# Minibinder variants against a Terrabacteria phosphoesterase

The target is a phosphoesterase from the Terrabacteria group.

Target sequence: MKLVIASDIHGAADACARLMSAIEAESPDRVVLLGDLLYHGPRNDLPADYAPKRVIEMLNSLADRVIAVRGNCEAEVDQMVLSFPCMADHNVLLDPTAEGGPVTLFLTHGHVYGPGYHNSVDRWPALPERAAIVYGHTHIKVNEGSAKHPGAWVFNPGSVGIPKDGTASFGIYENGRFEHRLL

Starting binder sequence: MKKYTKEENQYISLMLGLEFIADVAKEYNLSKKQTKFLYKQILEVFEKNVDGEVKEKVKMYQEALN

Folding the sequences together gives this model.
């Protein structure tokens, strides 16, 4: 199972277009969107390429392959304009074919559940063995084992639209492993 | 490129959010009740994430919707 994992687009249409090209090149089985897709949000600088209507059009072209969660910027208007469900506080994916046994991916934004890294809440969900918490919200890339929860993995793809660690990015999950890609 | 102050960013974000709802209401031919519901929801998000004069403006819009 191969996933593209992206977060925090915040209406940045040129960055989203680069993401769309990368998704085509990676040919993932699904695209995971971790929220804060359309609005730049009151706590962020406005991206120079802010055009949420263009982002809607691009993301809706992927609608049948998207698995999404709600970010702190999503409201009912986001669900009205996006063709995929985007209002769940979390989703859970199982990769039953991962090398070494099944992997559980807990998908969240980071404002309801999170590992307590930077601006994420410190609210760890109950997870089985061989699990990862996959979150956004902080706009900072993370790819490491959890010190607090031995055997668990922590992954943040960073931000597509408004990186706070210097570079726009997304993530790849394949066969129990996470990697960052730069945009 | 011009950088905006925190307060300016919050105000711009509010106005763009309200404009977006107005555009959706027009494009989707929403009822007044549906449009009011969308405004209430987005104003709730902003109230939690803004401060100062922008927060007071958000409260004024919330009051005007009642």

Every structure and outcome here reflects a computed view of the interface, and none is a laboratory measurement.

## The binder helices along the target's Tyr39 loop

Q: With the starting binder as the reference, what comes of changing its serine 13 to aspartate and valine 45 to isoleucine?

A: Predicted affinity falls. In the reference, Ser13 rests against target His40 and Pro42, while Val45 only grazes target Asn72. The mutant cannot be placed reliably on the target, so neither change can be singled out.

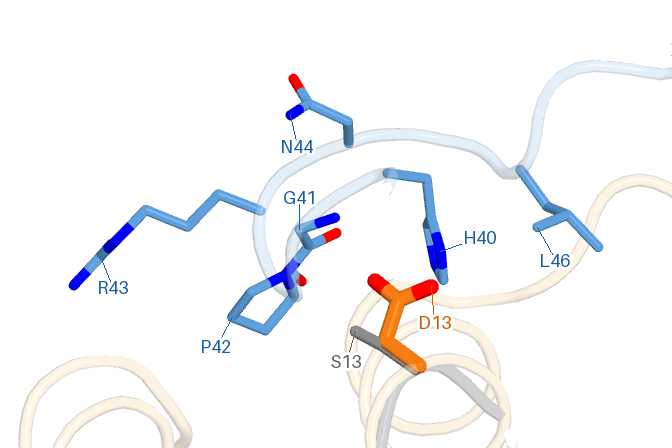
Serine 13 to aspartate, overlaid on the reference pose near target His40 and Pro42, with the old side chain gray, the new one orange and target residues blue. Throughout, dashed lines are the polar contacts of just the one model drawn; the text counts only contacts that most of the models share.

Q: What does isoleucine 42 to lysine do in the binder's second helix?

A: Predicted affinity rises sharply, and this mutant becomes the reference. Ile42 lies against target Tyr39, whereas Lys42 lightly brushes target Tyr39, Cys73, Val77 and Asp78. A flexible, positive side chain may suit the nearby acid, though such faint contacts do not fully explain the gain.

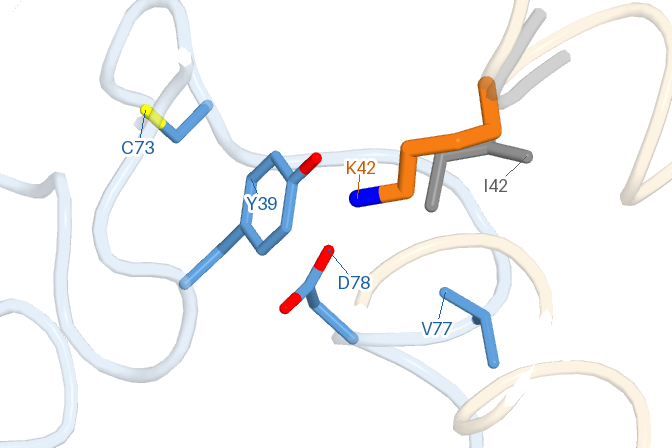
Isoleucine 42 to lysine beside target Tyr39, Cys73, Val77 and Asp78.

Q: How does the binder fare with asparagine 9 to aspartate and serine 13 to aspartate?

A: It is expected to be a much weaker binder. Asn9 hydrogen-bonds to target Asp45, and Ser13 to target Tyr39, but the mutant has no dependable pose. Two added negative charges near that target aspartate could cause repulsion.

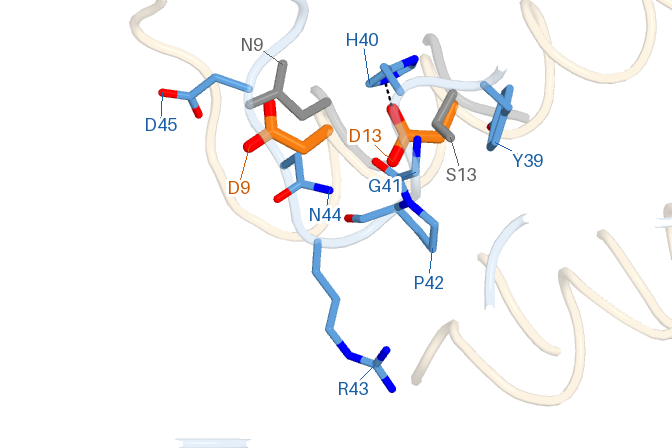
Asparagine 9 and serine 13, each changed to aspartate, along the target loop from Tyr39 to Asp45.

Q: What follows from phenylalanine 46 to leucine with asparagine 49 to glutamate?

A: The pair is expected to enhance affinity greatly and joins Lys42 in the reference. Binder Leu46 keeps the phenylalanine's contact with target Tyr39 and adds target Pro42. Glu49 forms a salt bridge with target Arg43, where Asn49 has a hydrogen bond, and also hydrogen-bonds to target Asn72. Nonpolar fit, charge pairing or both may contribute.

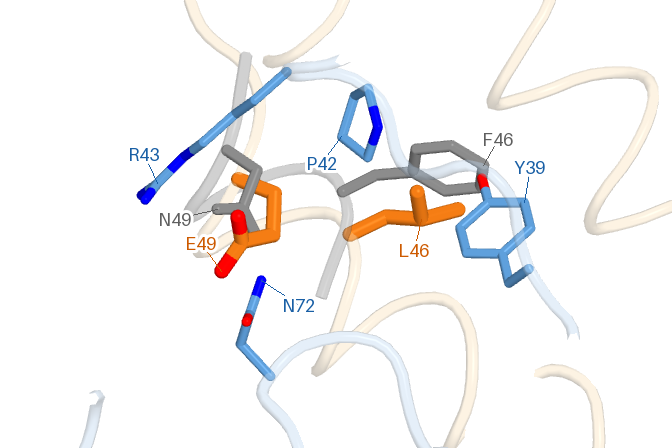
Phenylalanine 46 to leucine and asparagine 49 to glutamate, with target Tyr39, Pro42, Arg43 and Asn72.

Q: In the first helix, what is the effect of leucine 16 to tyrosine and isoleucine 21 to lysine?

A: The modelled interface deteriorates badly. In the reference, Leu16 meets the target's Leu46 and Tyr50, and Ile21 meets its Val77. The mutant's placement is uncertain, leaving either the bulkier ring or a charge at a nonpolar contact as a possible cause.

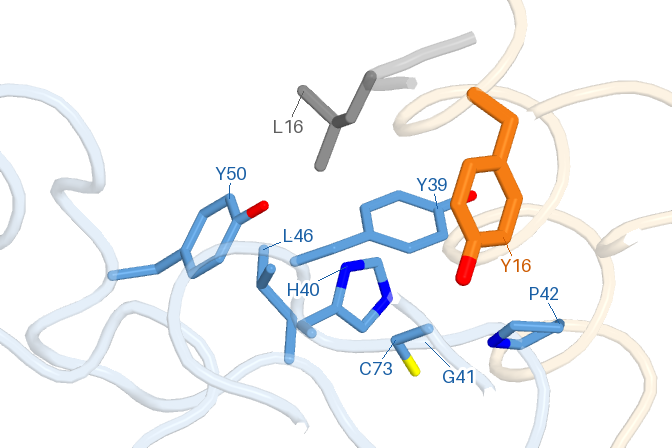
Leucine 16 to tyrosine, overlaid on the reference pose near target His40, Leu46 and Tyr50.

## The edges at target Arg43 and Met80

Q: What happens with leucine 30 to lysine and glutamate 49 to aspartate?

A: Predicted affinity is about the same, so the reference stays. Lys30, in the loop between the binder's helices, touches target Met80 as leucine does, plausibly through its carbon chain. The shorter Asp49 retains the salt bridge to target Arg43 and the hydrogen bond to target Asn72, suggesting that either acid serves.

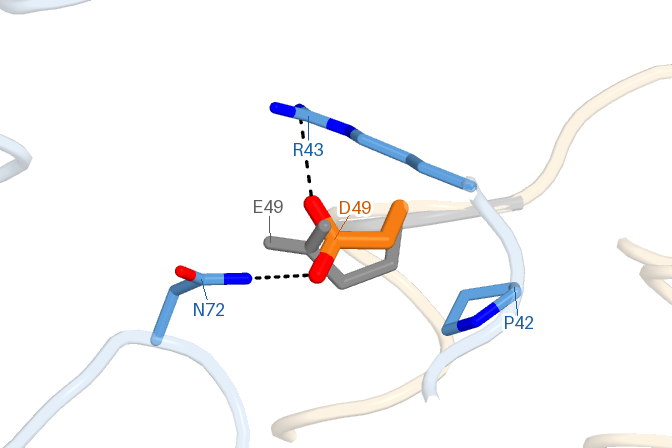
Glutamate 49 to aspartate beside target Pro42, Arg43 and Asn72.

Q: What if leucine 30 to lysine comes with tyrosine 28 to valine?

A: Predicted affinity falls steeply. Tyr28 covers target Met80 and Val81, but Val28 makes no lasting contact, and binder Asp23 loses its salt bridge to target Lys53. Lys30 still reaches target Met80 and is tolerated in the previous mutant, so the missing aromatic ring is the likelier cause.

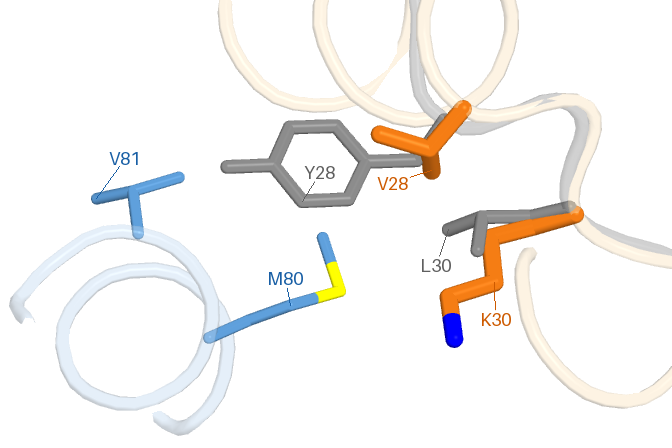
Tyrosine 28 to valine and leucine 30 to lysine, with target Met80 and Val81.

## Packing around target Tyr39, His40 and Pro42

Q: How do asparagine 9 to serine and glycine 17 to isoleucine affect the binder?

A: Together they are predicted to be very harmful. Asn9 hydrogen-bonds to the backbone of target Pro42 and Asn44, while Ser9 reaches only the latter. Ile17 presses on target Tyr39, which glycine scarcely meets, and binder Leu16 and Leu46 both lose packing. The added bulk may disturb the fit, even though binder Lys42 gains a salt bridge to target Asp78.

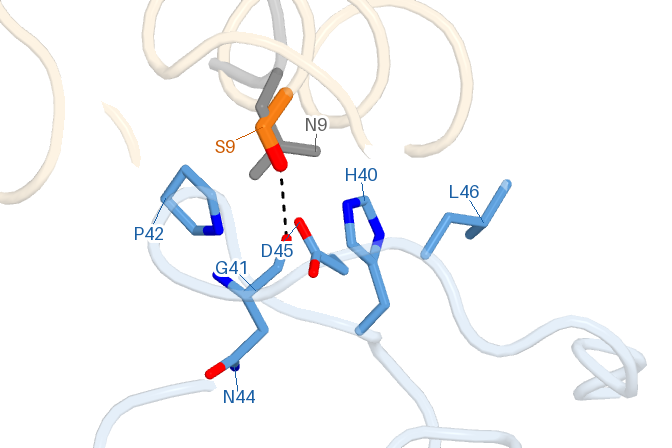
Asparagine 9 to serine near target Pro42, Asn44 and Asp45.

Q: What results from serine 13 to threonine with leucine 38 to histidine?

A: The mutant is expected to be a weaker binder. Thr13 trades serine's side-chain hydrogen bond to target Tyr39 for one to target His40 and touches more of that loop. His38 keeps leucine's neighbours, target Glu76, Val77 and Met80, while binder Val45 loses target Cys73 and Ala75. Crowding at 13 or polarity at 38 could be responsible.

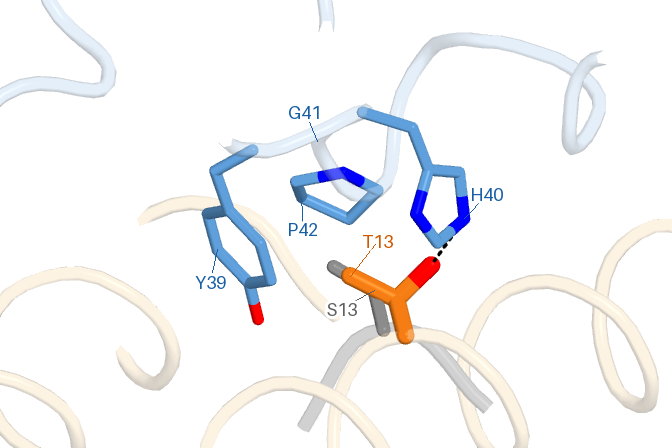
Serine 13 to threonine against target Tyr39, His40, Gly41 and Pro42.

Q: What does leucine 16 to tyrosine do alone?

A: It is predicted to be harmless, with no gain to carry forward. Tyr16 keeps the target's Leu46 and Tyr50 and adds its His40, while binder Asp23 and Glu49 each lose a polar contact. This points to Lys21 as the problem in the earlier pairing, probably because target Val77 favors a nonpolar partner.

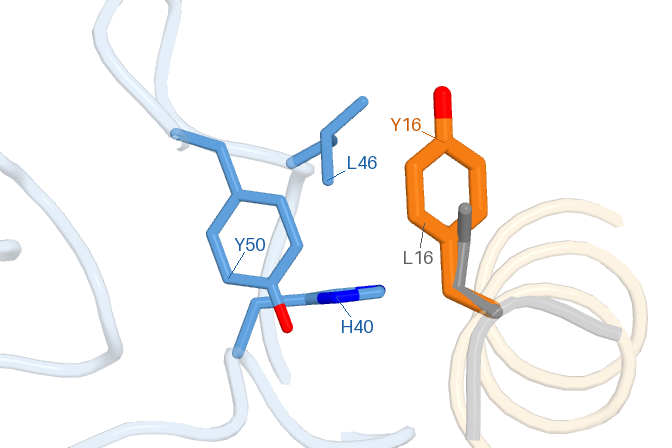
Leucine 16 to tyrosine with target His40, Leu46 and Tyr50.

Q: How does serine 13 to leucine fare alongside leucine 38 to histidine?

A: The combination is expected to reduce affinity. Leu13 keeps the backbone hydrogen bond to target Tyr39 and spreads over target His40, Gly41 and Pro42, but binder Leu46 loses its contact with that proline. His38 again meets the same residues as leucine. Both mutants with His38 also enlarge position 13, so the two effects remain entangled.

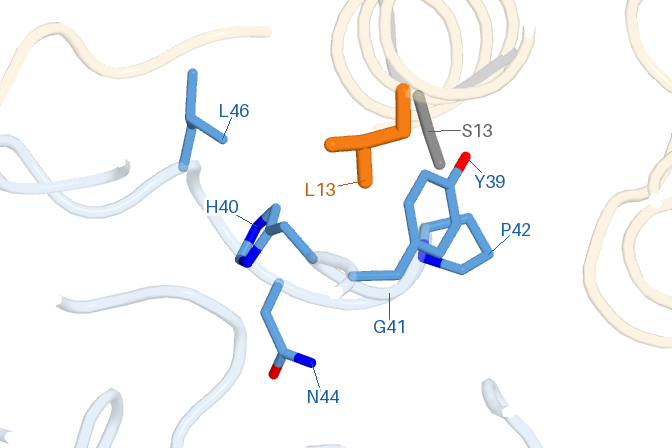
Serine 13 to leucine beside target Tyr39, His40, Gly41 and Pro42.

Q: What is the effect of changing the binder's leucine 46 to glutamine?

A: Predicted affinity falls a long way. Leucine nestles against target Tyr39 and Pro42, whereas glutamine offers only a hydrogen bond to the tyrosine. The side chains are similar in size, so this single change suggests that the site needs nonpolar packing more than a polar bond.

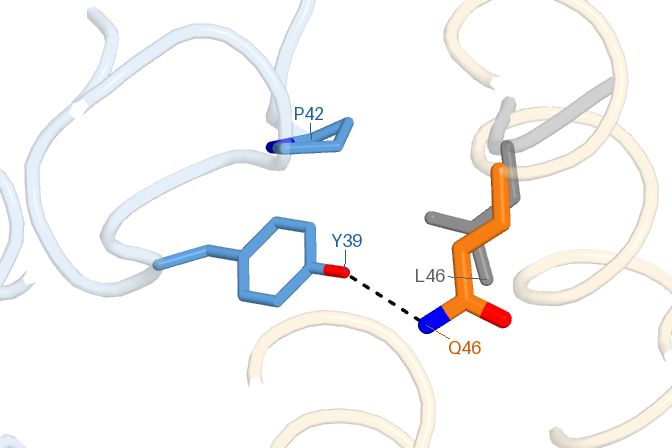
Binder leucine 46 to glutamine, with target Tyr39 and Pro42.

Q: What comes of serine 13 to alanine with glutamine 41 to lysine?

A: The modelled interface improves, and both changes enter the reference. Ala13 lacks serine's hydroxyl but keeps the backbone hydrogen bond to target Tyr39 and the contact with target Pro42, while binder Leu16 gains target His40. Lys41 lies against target Glu76, as glutamine does, with no salt bridge evident. Either a small, helix-favoring alanine or a positive charge near that acid may help.

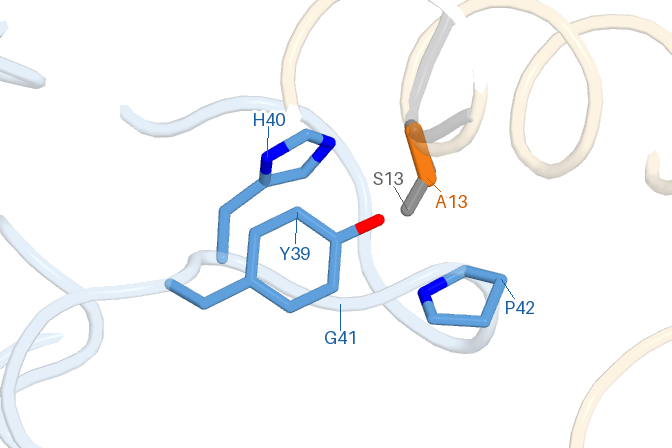
Serine 13 to alanine against target Tyr39, His40, Gly41 and Pro42.

Q: How does the binder respond to glutamine 10 to methionine and valine 50 to arginine?

A: It is expected to be a far weaker binder. Gln10 and Val50 both lean on target Pro42. Met10 hardly reaches it, Arg50 only skims target Arg43, and binder Glu49 loses its hydrogen bond to target Asn72. Looser packing around the proline and repulsion between the arginines are both plausible causes.

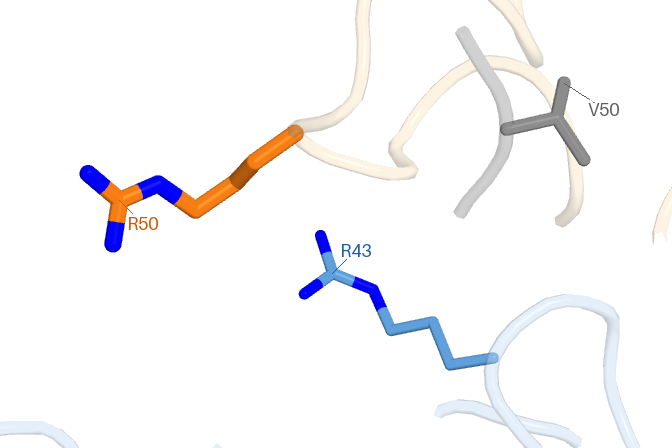
Valine 50 to arginine near target Arg43, with the reference binder overlaid on the mutant's pose.

Q: What about phenylalanine 37 to valine with the binder's leucine 46 to valine?

A: Predicted affinity holds roughly level, and neither change is kept. Val37 gives up phenylalanine's contact with target Glu76. Val46 loses target Pro42 but stays against target Tyr39. The ring at 37 appears dispensable, and a smaller residue at 46 seems acceptable if it is nonpolar.

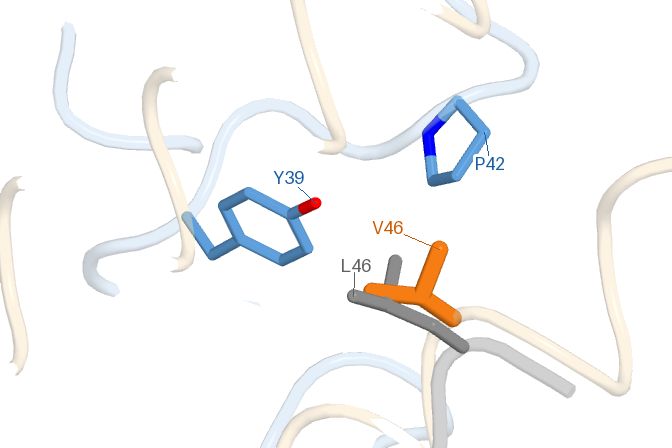
Binder leucine 46 to valine beside target Tyr39 and Pro42.

Q: What does lysine 42 to phenylalanine do?

A: The change is predicted to be severely harmful. Lys42 lies along target Tyr39 in the reference, and no trustworthy pose emerges with phenylalanine. Since isoleucine also fares much worse than lysine, the site probably favors flexibility or positive charge over hydrophobic bulk.

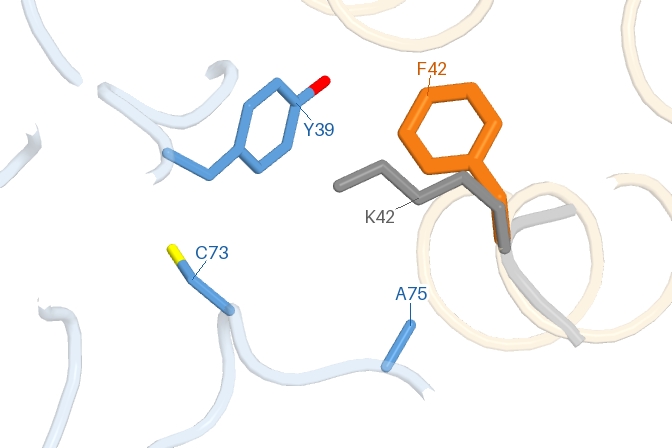
Lysine 42 to phenylalanine, overlaid on the reference pose near target Tyr39, Cys73 and Ala75.

## The flank from target Asp45 to Ile56

Q: What follows from methionine 1 to valine and glutamate 27 to tryptophan?

A: Expected affinity barely moves, and the reference stands. Val1 loses methionine's faint contacts with the target's Leu46 and Ala48. Trp27 settles on target Lys53 and Ile56, where glutamate only brushes the lysine, but binder Tyr28 leaves target Met80 and Val81. The gain and loss may cancel.

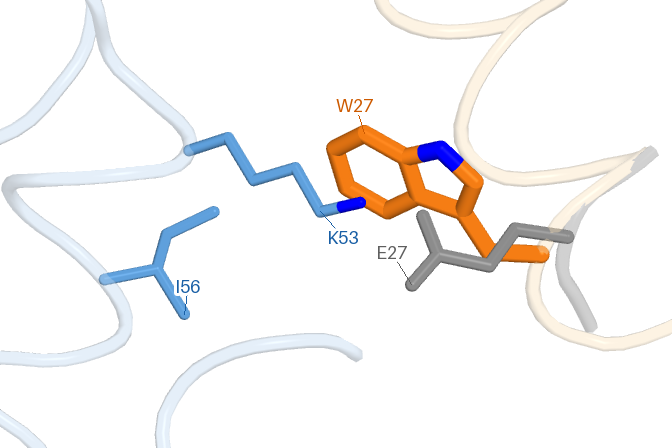
Glutamate 27 to tryptophan with target Lys53 and Ile56.

Q: How do tyrosine 4 to phenylalanine and leucine 16 to valine fare?

A: They are predicted to be neutral and are not carried forward. Tyr4 only grazes target Asp45, and Phe4 has no consistent partner. Val16 keeps target His40 and exchanges the target's Leu46 for its Tyr50, suggesting that this surface accepts hydrophobic side chains of several sizes.

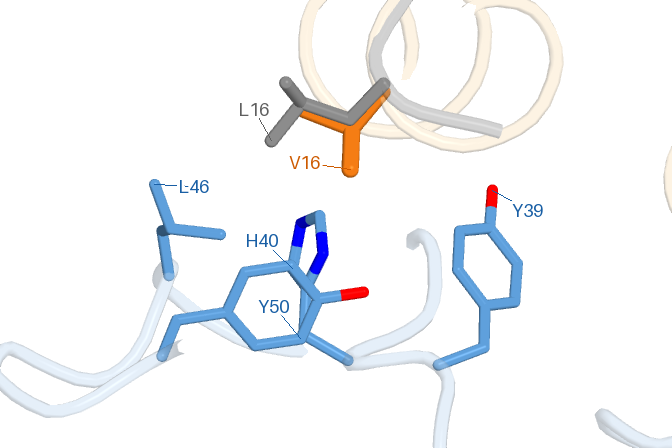
Leucine 16 to valine near target His40, Leu46 and Tyr50.

## The interface as a whole

The best design by prediction carries serine 13 to alanine, glutamine 41 to lysine, isoleucine 42 to lysine, phenylalanine 46 to leucine and asparagine 49 to glutamate. Its interface is modelled with confidence, and it is expected to be a much stronger binder than the start.

Final binder sequence: MKKYTKEENQYIALMLGLEFIADVAKEYNLSKKQTKFLYKKKLEVLEKEVDGEVKEKVKMYQEALN

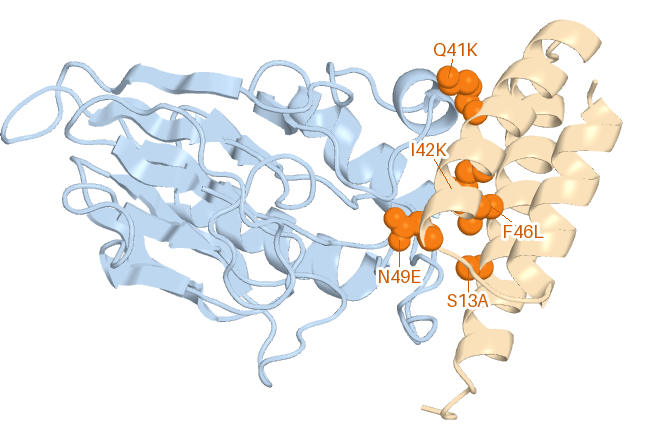
The final complex, with the target pale blue, the binder pale orange and side chains that differ from the start shown as orange spheres.

Around target Tyr39 and Pro42, the predictions favor lysine at binder position 42 and an aliphatic residue such as leucine at 46, the two preferences best supported by single changes. Paired changes suggest a small residue at 13, an acid at 49 facing target Arg43, and possibly lysine at 41 beside target Glu76. They also favor keeping binder Asn9, Gln10, Gly17 and Val50.

Against target Val77, Met80 and Val81, the favored design presents a hydrophobic face of Phe20, Ile21, Val24, Tyr28 and Leu38, although positions 20 and 24 are never varied. Binder positions 16, 30 and 37 appear more permissive.

The predictions argue against hydrophobic bulk at binder position 42, glutamine at 46 and lysine at 21. Less directly, they discourage removing the ring at 28 or placing acidic or larger residues at 13. Extra contacts alone do not ensure higher predicted affinity, especially when existing packing is lost elsewhere.